# Nanobody variants against the SET domain of SUVR3

The nanobody covered a surface of strands, loops and short helical stretches on the SET domain of the Arabidopsis thaliana histone-lysine N-methyltransferase SUVR3. All structures and binding effects described here were computed, and none was measured.

Target sequence: VSLKIVRDEKKGWCLYADQLIKQGQFICEYAGELLTTDEARRRQNIYDKLRSTQSFASALLVVREHLPSGQACLRINIDATRIGNVARFINHSCDGGNLSTVLLRSSGALLPRLCFFAAKDIIAEEELSFSYG

Starting nanobody: QVQLVESGGGLVQPGGSLRLSCAASGFDIFYYIMTWVRQAPGKGPEWIATILGYLGPAYADSTKGRFTISRDNAKNTLYLQMTSLKPEDTALYYCARESPFGPEPSGYDYRGPGTQVTVSS

This is the structural model for those sequences.
């Protein structure tokens, strides 16, 4: 799948499709450092201080997986601030966007990976976005 | 305190080359989106090139293929290698740190005083 990073006057840096992407196609993973919750909180405090005193660009994403029992929730902390992929530039859309998020677990893996799939057909030059809903 | 200081500008003939440096202090450039901007007299600022952290460079169409942005994280220094210079490249060149907040307009929260590049036959 061909993607490009685009400079937008209003939003800053955004991720765009650079080809037609059909509904259901895999886009990319949200790659980054997998953190314990304690480490994620520690880094978030640092990032919040930097953001309050200077304009700081961080990319720490917290995702919750509801386990089959319905009573437990696994917190997954992915920090793309220092190392990651283009997914860090996917903007949030309150109205749902054009991506679906899927937590995929390889056989035997302890933690899932956060993956983006096209929720609908996406044309070239269209911005990618999703909602944490 | 955040400080950016540019150097390497000067007078050069058309077709020539220059390498600009931007020494940063007060923050670690590794964690920020860093940008070169130019401003010719009587014109507004023009975005030239940005280094997007670990994702590498992006360039404006006007300078793509002629200018190369890079950084040395150990020296906390940003660079702009300019080649095939033209008279229309004459401008004050400065480096800037971006403030990439979500729905708010993007902007530069810190910039240096700039270094003058003059391309003249």
């Amino acid at each position: 799948v061909s993607l490009k990073i685009v400079r937008d006057e209003k939003k800053g840096w955004c991720l765009y499709a650079d080809q037609l992407i059909k509904q259901g196609q895999f886009i990319c993973e949200y790659a980054g450092e997998l953190l314990t919750t304690d480490e994620a909180r520690r880094r978030q405090n640092i990032y919040d201080k930097l953001r309050s005193t200077q304009s700081f660009a961080s990319a720490l994403l917290v995702v919750r997986e509801h386990l089959p029992s319905g009573q437990a929730c696994l917190r997954i902390n992915i920090d793309a601030t220092r190392i990651g992929n283009v997914a860090r530039f996917i903007n949030h859309s309150c109205d749902g966007g054009n991506l679906s998020t899927v937590l995929l677990r390889s056989s035997g893996a302890l933690l899932p990976r956060l993956c983006f799939f096209a929720a609908k057909d996406i044309i070239a030059e269209e911005e990618l976005s999703f909602s944490y809903g | 305190q955040v400080q950016l200081v540019e150097s390497g500008g000067g007078l050069v003939q058309p077709g020539g080359s220059l390498r600009l440096s931007c020494a940063a202090s007060g923050f670690d450039i590794f964690y920020y989106i860093m940008t070169w901007v130019r401003q010719a007299p009587g014109k507004g600022p023009e975005w030239i090139a940005t280094i997007l952290g670990y994702l590498g460079p992006a360039y404006a169409d006007s300078t793509k293929g002629r200018f190369t942005i890079s950084r040395d994280n150990a020296k906390n220094t940003l660079y702009l290698q300019m080649t095939s210079l033209k008279p229309e490249d004459t401008a004050l060149y400065y480096c800037a740190r971006e403030s990439p907040f979500g729905p708010e307009p993007s902007g530069y929260d810190y910039r240096g005083p700039g270094t003058q590049v003059t391309v003249s036959s």

Residues are numbered sequentially along each chain, without an antibody scheme. Initially, the binder's CDR1 loop lay against target Phe56 and Arg82, CDR2 covered Ile5, Trp13 and much of the stretch from Ala80 to Phe89, and CDR3 reached Arg7, Ser55 and Ala57. Each variant was made from, and compared with, the best design so far, called the template.

## 1. E104G

Binder Glu104, in CDR3, had no consistent contact with the target. Its replacement by glycine was predicted to stabilize the complex, and the variant became the template. Gly104 only grazed target Glu9 and Lys10, while target Arg7 gained packing from binder Pro103 and lost its salt bridge to binder Glu98. Removing a negative charge near Glu9, or making the loop more flexible, may have helped.

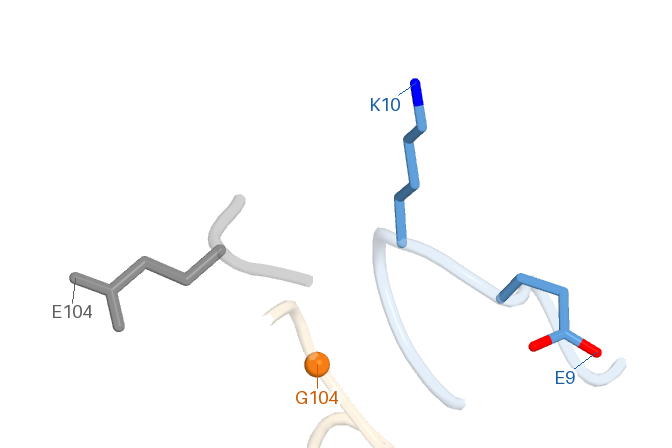
E104G beside target Glu9 and Lys10 (blue), with the old residue in gray, the new one in orange and the old binder overlaid on the new pose. Here and below, any dashes link polar atoms that lie close in one sampled model; the description keeps to bonds found in a majority of the models.

## 2. Y31K + I33P

In CDR1, Tyr31 rested on target Phe56 and Arg82, and Ile33 on target Phe89. Together the replacements were predicted to destabilize the complex greatly, and no reliable binding pose emerged. Lysine near Arg82 could be repelled and proline could distort the backbone, but their effects were not separated.

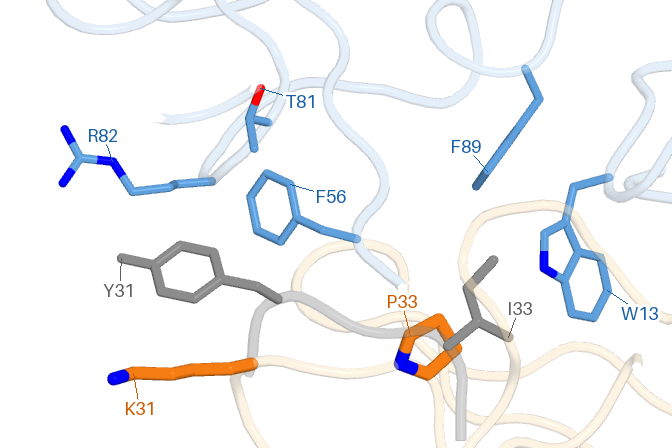
Y31K + I33P with target Trp13, Phe56, Arg82 and Phe89.

## 3. G53F

Gly53, in CDR2, made no lasting target contact. Phenylalanine here was predicted to stabilize the complex and was carried forward. Its ring packed against target Ala57, Arg88 and Phe89, probably filling unused space. This apparently outweighed the loss of packing by binder Ile33 on target Phe89 and by binder Asp109 on target Ser55.

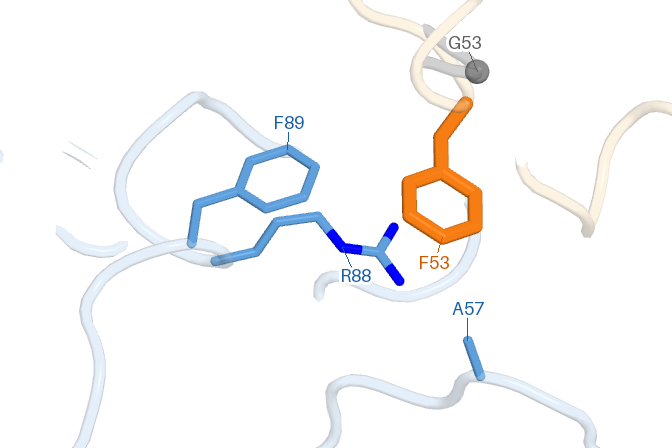
G53F with target Ala57, Arg88 and Phe89.

## 4. G26Y + G102D

Gly26 in CDR1 brushed target Gln54, and Gly102 in CDR3 brushed target Lys11. Strong destabilization was predicted, and the binder could not be placed with confidence. Such faint contacts do not explain the result, although either glycine may have allowed a necessary loop shape.

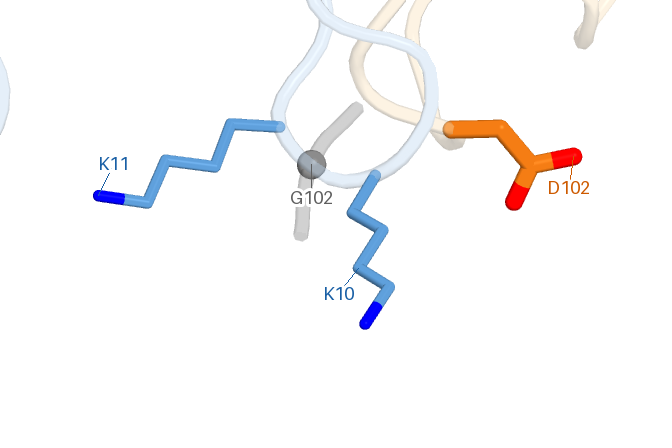
G102D overlaid on the template's pose, near target Lys10 and Lys11.

## 5. F30Y + G104W

Phe30 in CDR1 lay against target Arg82, while Gly104 in CDR3 scarcely reached target Glu9. The pair was predicted to stabilize the complex, and both replacements entered the template. Tyr30 kept the packing and added a hydrogen bond to the Arg82 backbone. Trp104 spread across target Arg7, Glu9, Gly12 and Trp13, although binder Phe53 lost its contact with target Ala57. The gain could reflect the new hydrogen bond, the surface buried by the broad indole ring, or both.

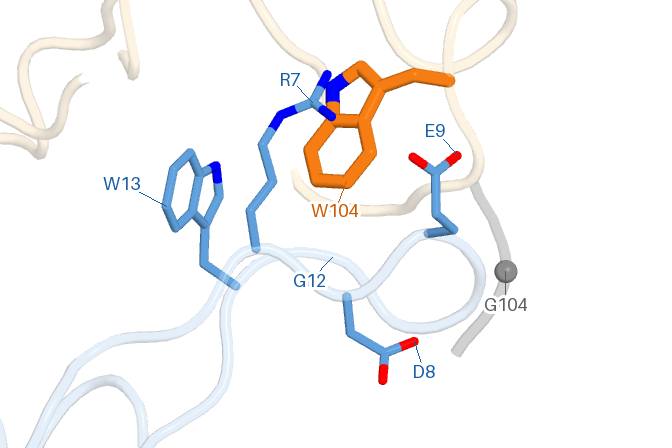
G104W with target Arg7, Glu9, Gly12 and Trp13, the old binder overlaid on the new pose.

## 6. E98V

Glu98, in CDR3, formed a hydrogen bond with target Trp13. Valine was predicted to destabilize the complex severely and left the pose uncertain. Its side chain cannot accept a hydrogen bond, suggesting that this polar contact helped to anchor the loop.

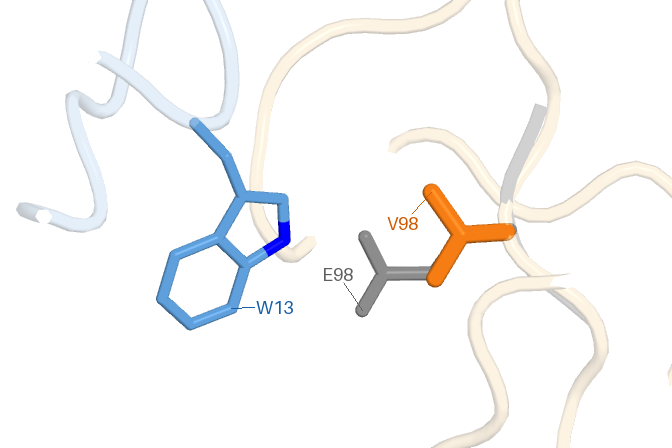
E98V overlaid on the template's pose, beside target Trp13.

## 7. P103H

Pro103, in CDR3, made only glancing contact with target Glu9 and Lys10. Predicted stability was essentially unchanged with histidine, so the template was kept. His103 skimmed the same residues, consistent with a peripheral position.

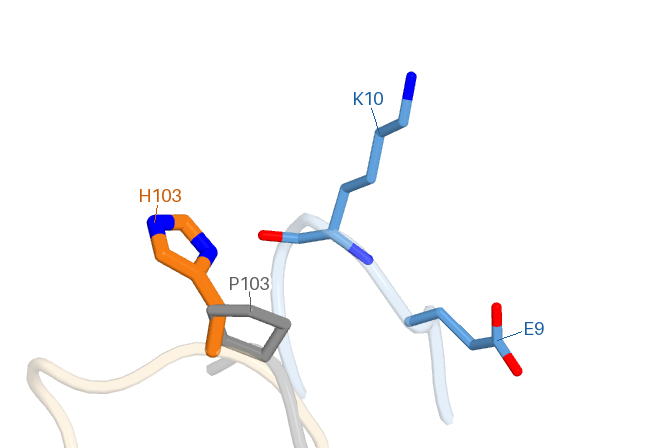
P103H with target Glu9 and Lys10.

## 8. D109N

Asp109, in CDR3, lightly touched target Ser55. Its neutral counterpart, asparagine, was predicted to destabilize the complex and was not retained. Asn109 had no persistent target contact, while binder Ile33 regained packing on target Phe89. These changes offer little explanation; the negative charge may have supported the loop's conformation.

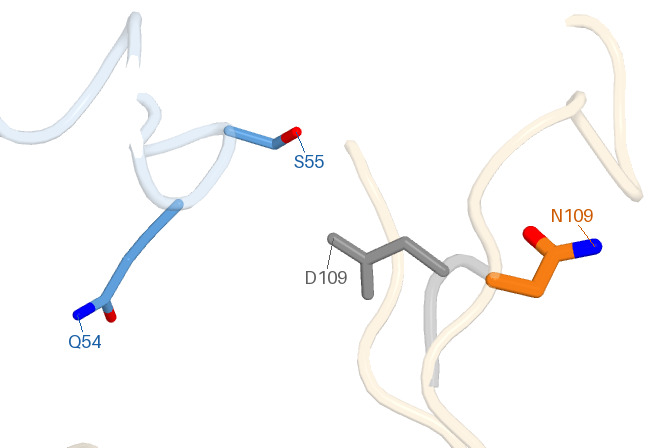
D109N with target Gln54 and Ser55.

## 9. L52Y

Leu52, in CDR2, sat among target Ile5, Trp13 and Phe89. A large predicted destabilization followed its replacement, with no dependable pose. This hydrophobic patch probably had too little room for tyrosine's ring or no partner for its hydroxyl.

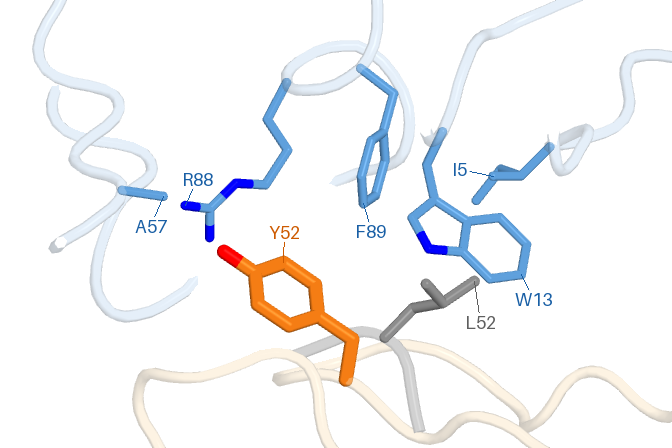
L52Y overlaid on the template's pose, among target Ile5, Trp13 and Phe89.

## 10. Y54G + W104I

Tyr54, in CDR2, packed along target Ala80, Arg82, Ile83, Gly84 and Arg88, with hydrogen bonds to Arg88 and the Ala80 backbone. Binder Trp104 covered target Arg7, Glu9, Gly12 and Trp13. The variant was predicted to destabilize the complex greatly. The binder adopted a different pose, in which Gly54 had no regular contact and Ile104 met target Ala57. Losing two large rings likely removed support for the original orientation.

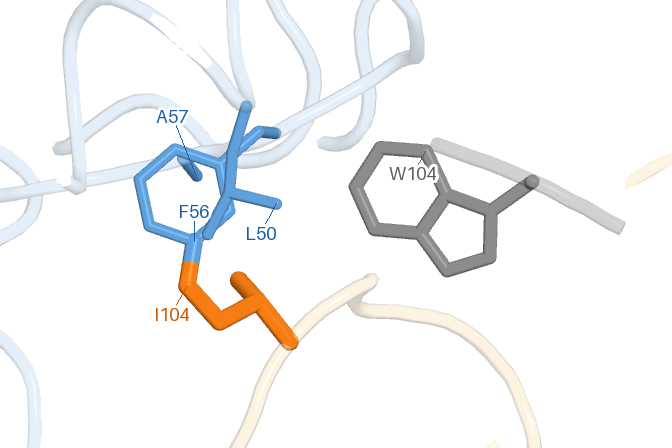
W104I with target Leu50, Phe56 and Ala57, the old binder overlaid on the new pose.

## 11. F53S + G102Q

Binder Phe53 leaned on target Arg88 and Phe89, and binder Gly102 grazed target Lys10, Lys11 and Gly12. The prediction was a much less stable complex without a well-defined pose. Serine's inability to replace the aromatic packing is a plausible cause, though glutamine may also have contributed.

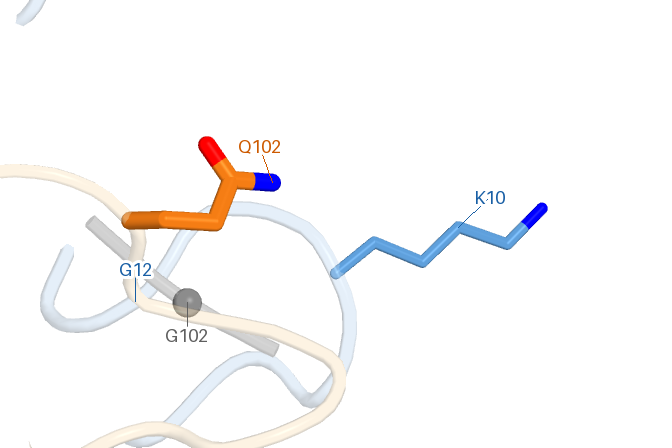
G102Q overlaid on the template's pose, near target Lys10 and Gly12.

## 12. Y54R

Binder Tyr54 lay along the target loop from Ala80 to Gly84 and hydrogen-bonded to Ala80 and Arg88. Arginine was predicted to destabilize the complex strongly, and no trustworthy pose was obtained. It would remove the ring and put a positive charge near target Arg82 and Arg88, both probably unfavorable.

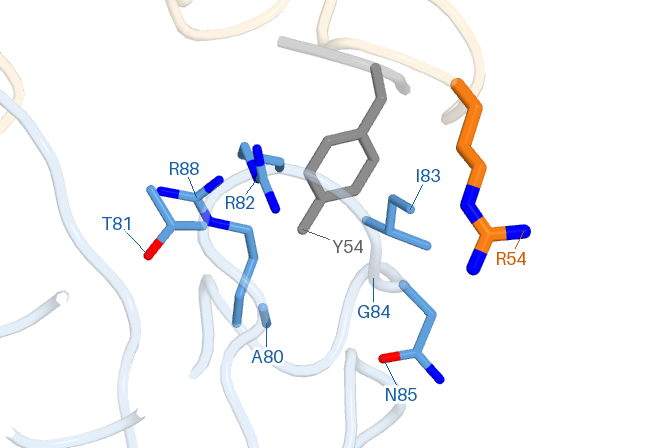
Y54R with target Ala80, Arg82, Ile83, Gly84 and Arg88.

## 13. Y32D + L52Y

Tyr32 in CDR1 contacted target Phe56, and Leu52 in CDR2 contacted target Ile5, Trp13 and Phe89. The modelled complex was heavily destabilized and its arrangement unresolved. Because L52Y alone had done likewise, the effect of Y32D could not be judged.

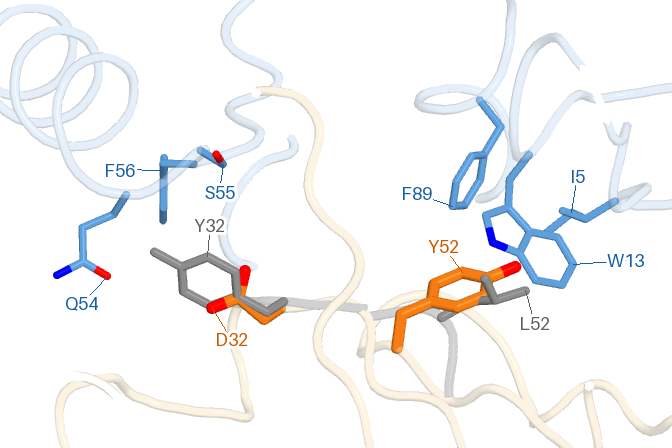
Y32D + L52Y overlaid on the template's pose, with target Ile5, Trp13, Phe56 and Phe89.

## 14. P100A + G102I

In CDR3, Pro100 rested on target Ser55 and Ala57, while Gly102 skirted target Lys10 to Gly12. The pair was predicted to leave stability about the same and was not adopted. Ala100 kept the Ala57 contact, and Ile102 had no steady partner. Binder Ser99 gained a hydrogen bond to target Ser55 and binder Ile33 packed against target Phe89, perhaps offsetting a lost hydrogen bond between binder Tyr108 and target Arg7. Glycine was thus dispensable at position 102, at least alongside Ala100.

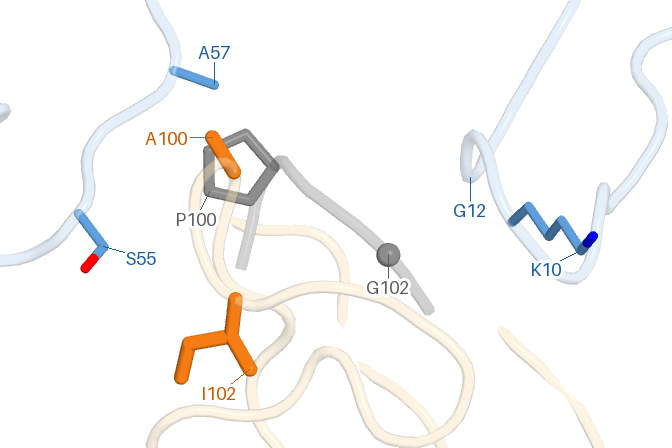
P100A + G102I with target Lys10, Gly12, Ser55 and Ala57.

## 15. Y54G

This replacement removed the binder side chain that bridged target Ala80 and Arg88, now leaving binder Trp104 in place. It was predicted to destabilize the complex greatly, and the binder found no convincing position. Since glycine adds neither charge nor bulk, the loss of tyrosine's packing and hydrogen bonds was the likely cause.

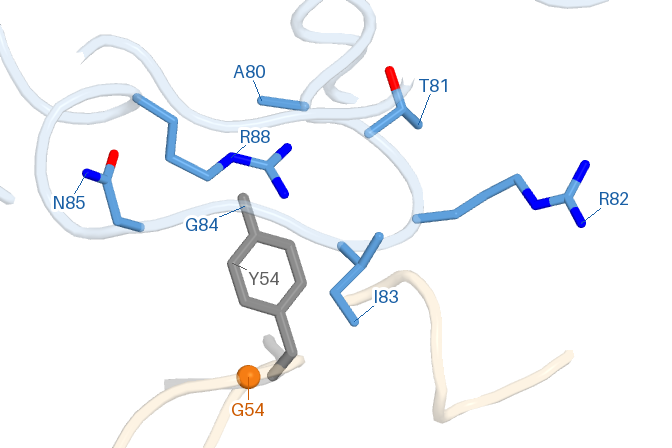
Y54G overlaid on the template's pose, with target Ala80, Arg82, Ile83, Gly84 and Arg88.

## 16. F53D + W104S

Binder Phe53 engaged target Arg88 and Phe89, and binder Trp104 lay over target Arg7, Glu9, Gly12 and Trp13. Exchanging both for small polar residues was predicted to be strongly destabilizing. Asp53 formed a salt bridge with Arg88, but Ser104 hardly reached Arg7 and Glu9. Binder Pro100 and Pro103 gained packing on target Phe56 and Gly12, respectively. These additions apparently could not make up for the lost aromatic surface.

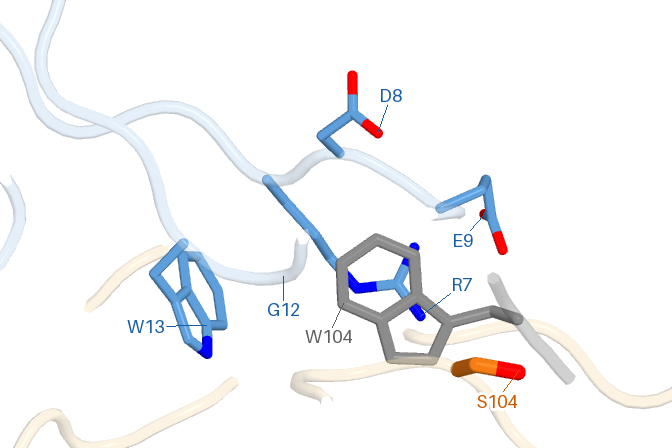
W104S with target Arg7, Glu9, Gly12 and Trp13.

## 17. F53P + L55N

In CDR2, Phe53 met target Arg88 and Phe89, and Leu55 met target Asn85, Val86 and Phe89. Severe destabilization was predicted, with no reliable pose. Both replacements would reduce hydrophobic cover of Phe89, and proline might also bend the loop, so neither could be singled out.

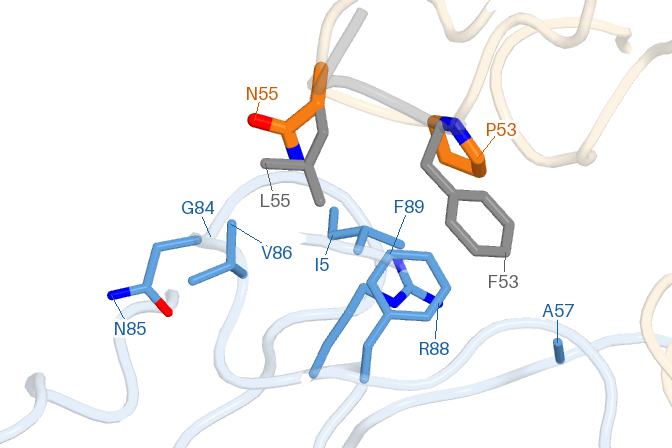
F53P + L55N overlaid on the template's pose, with target Asn85, Val86, Arg88 and Phe89.

## 18. Y31K + F53Y

Binder Tyr31 packed against target Phe56 and Arg82, and binder Phe53 against target Arg88 and Phe89. The combination was predicted to destabilize the complex greatly, leaving its geometry uncertain. Y31K also appeared in variant 2, which casts suspicion on lysine, but it was never tested alone and the hydroxyl of Tyr53 may have mattered.

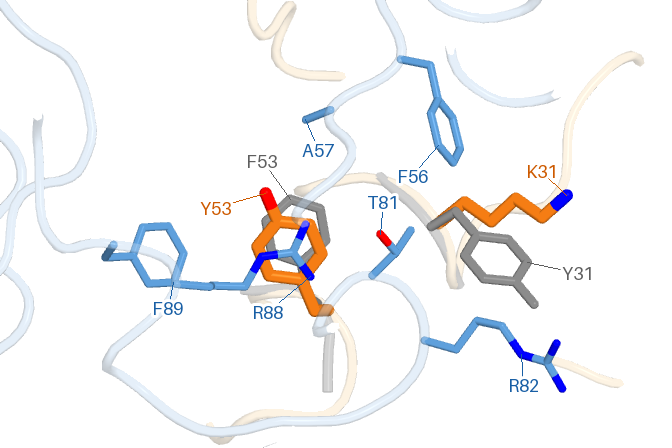
Y31K + F53Y overlaid on the template's pose, with target Phe56, Arg82, Arg88 and Phe89.

## Final design and target preferences

The best design was variant 5, which differed from the start by F30Y + G53F + E104W, position 104 having passed through glycine. It was predicted to form a far more stable complex than the starting nanobody, with moderate confidence in the modelled interface.

Final nanobody: QVQLVESGGGLVQPGGSLRLSCAASGFDIYYYIMTWVRQAPGKGPEWIATILFYLGPAYADSTKGRFTISRDNAKNTLYLQMTSLKPEDTALYYCARESPFGPWPSGYDYRGPGTQVTVSS

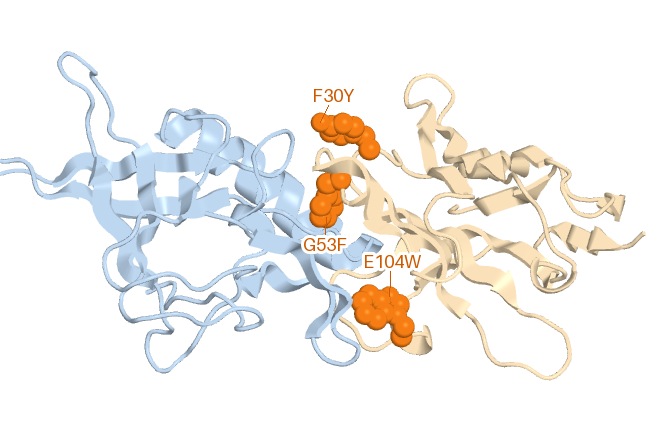
The final complex, with the target in pale blue, the binder in pale orange and side chains that differ from the start as orange spheres.

The predictions favored a hydrophobic, aromatic CDR2: leucine at 52 against target Ile5, Trp13 and Phe89, phenylalanine at 53 on target Arg88 and Phe89, and tyrosine at 54 packing and hydrogen-bonding between target Ala80 and Arg88. In CDR3 they favored acidic residues, with Glu98 bonded to target Trp13 and aspartate preferred to asparagine at 109. Support for binder Tyr30 and Tyr31 on target Arg82, Leu55 on target Val86 and Phe89, and Trp104 over target Arg7 and Trp13 came from paired replacements and was less specific. Binder positions 100, 102 and 103 tolerated some change without gain.

The clearest changes to avoid were tyrosine at 52, loss of the ring at 54 and valine in place of the hydrogen-bonding glutamate at 98. The predictions also disfavored combinations that put lysine at 31 or removed the aromatic side chains at 53 or 104, even when a salt bridge formed instead.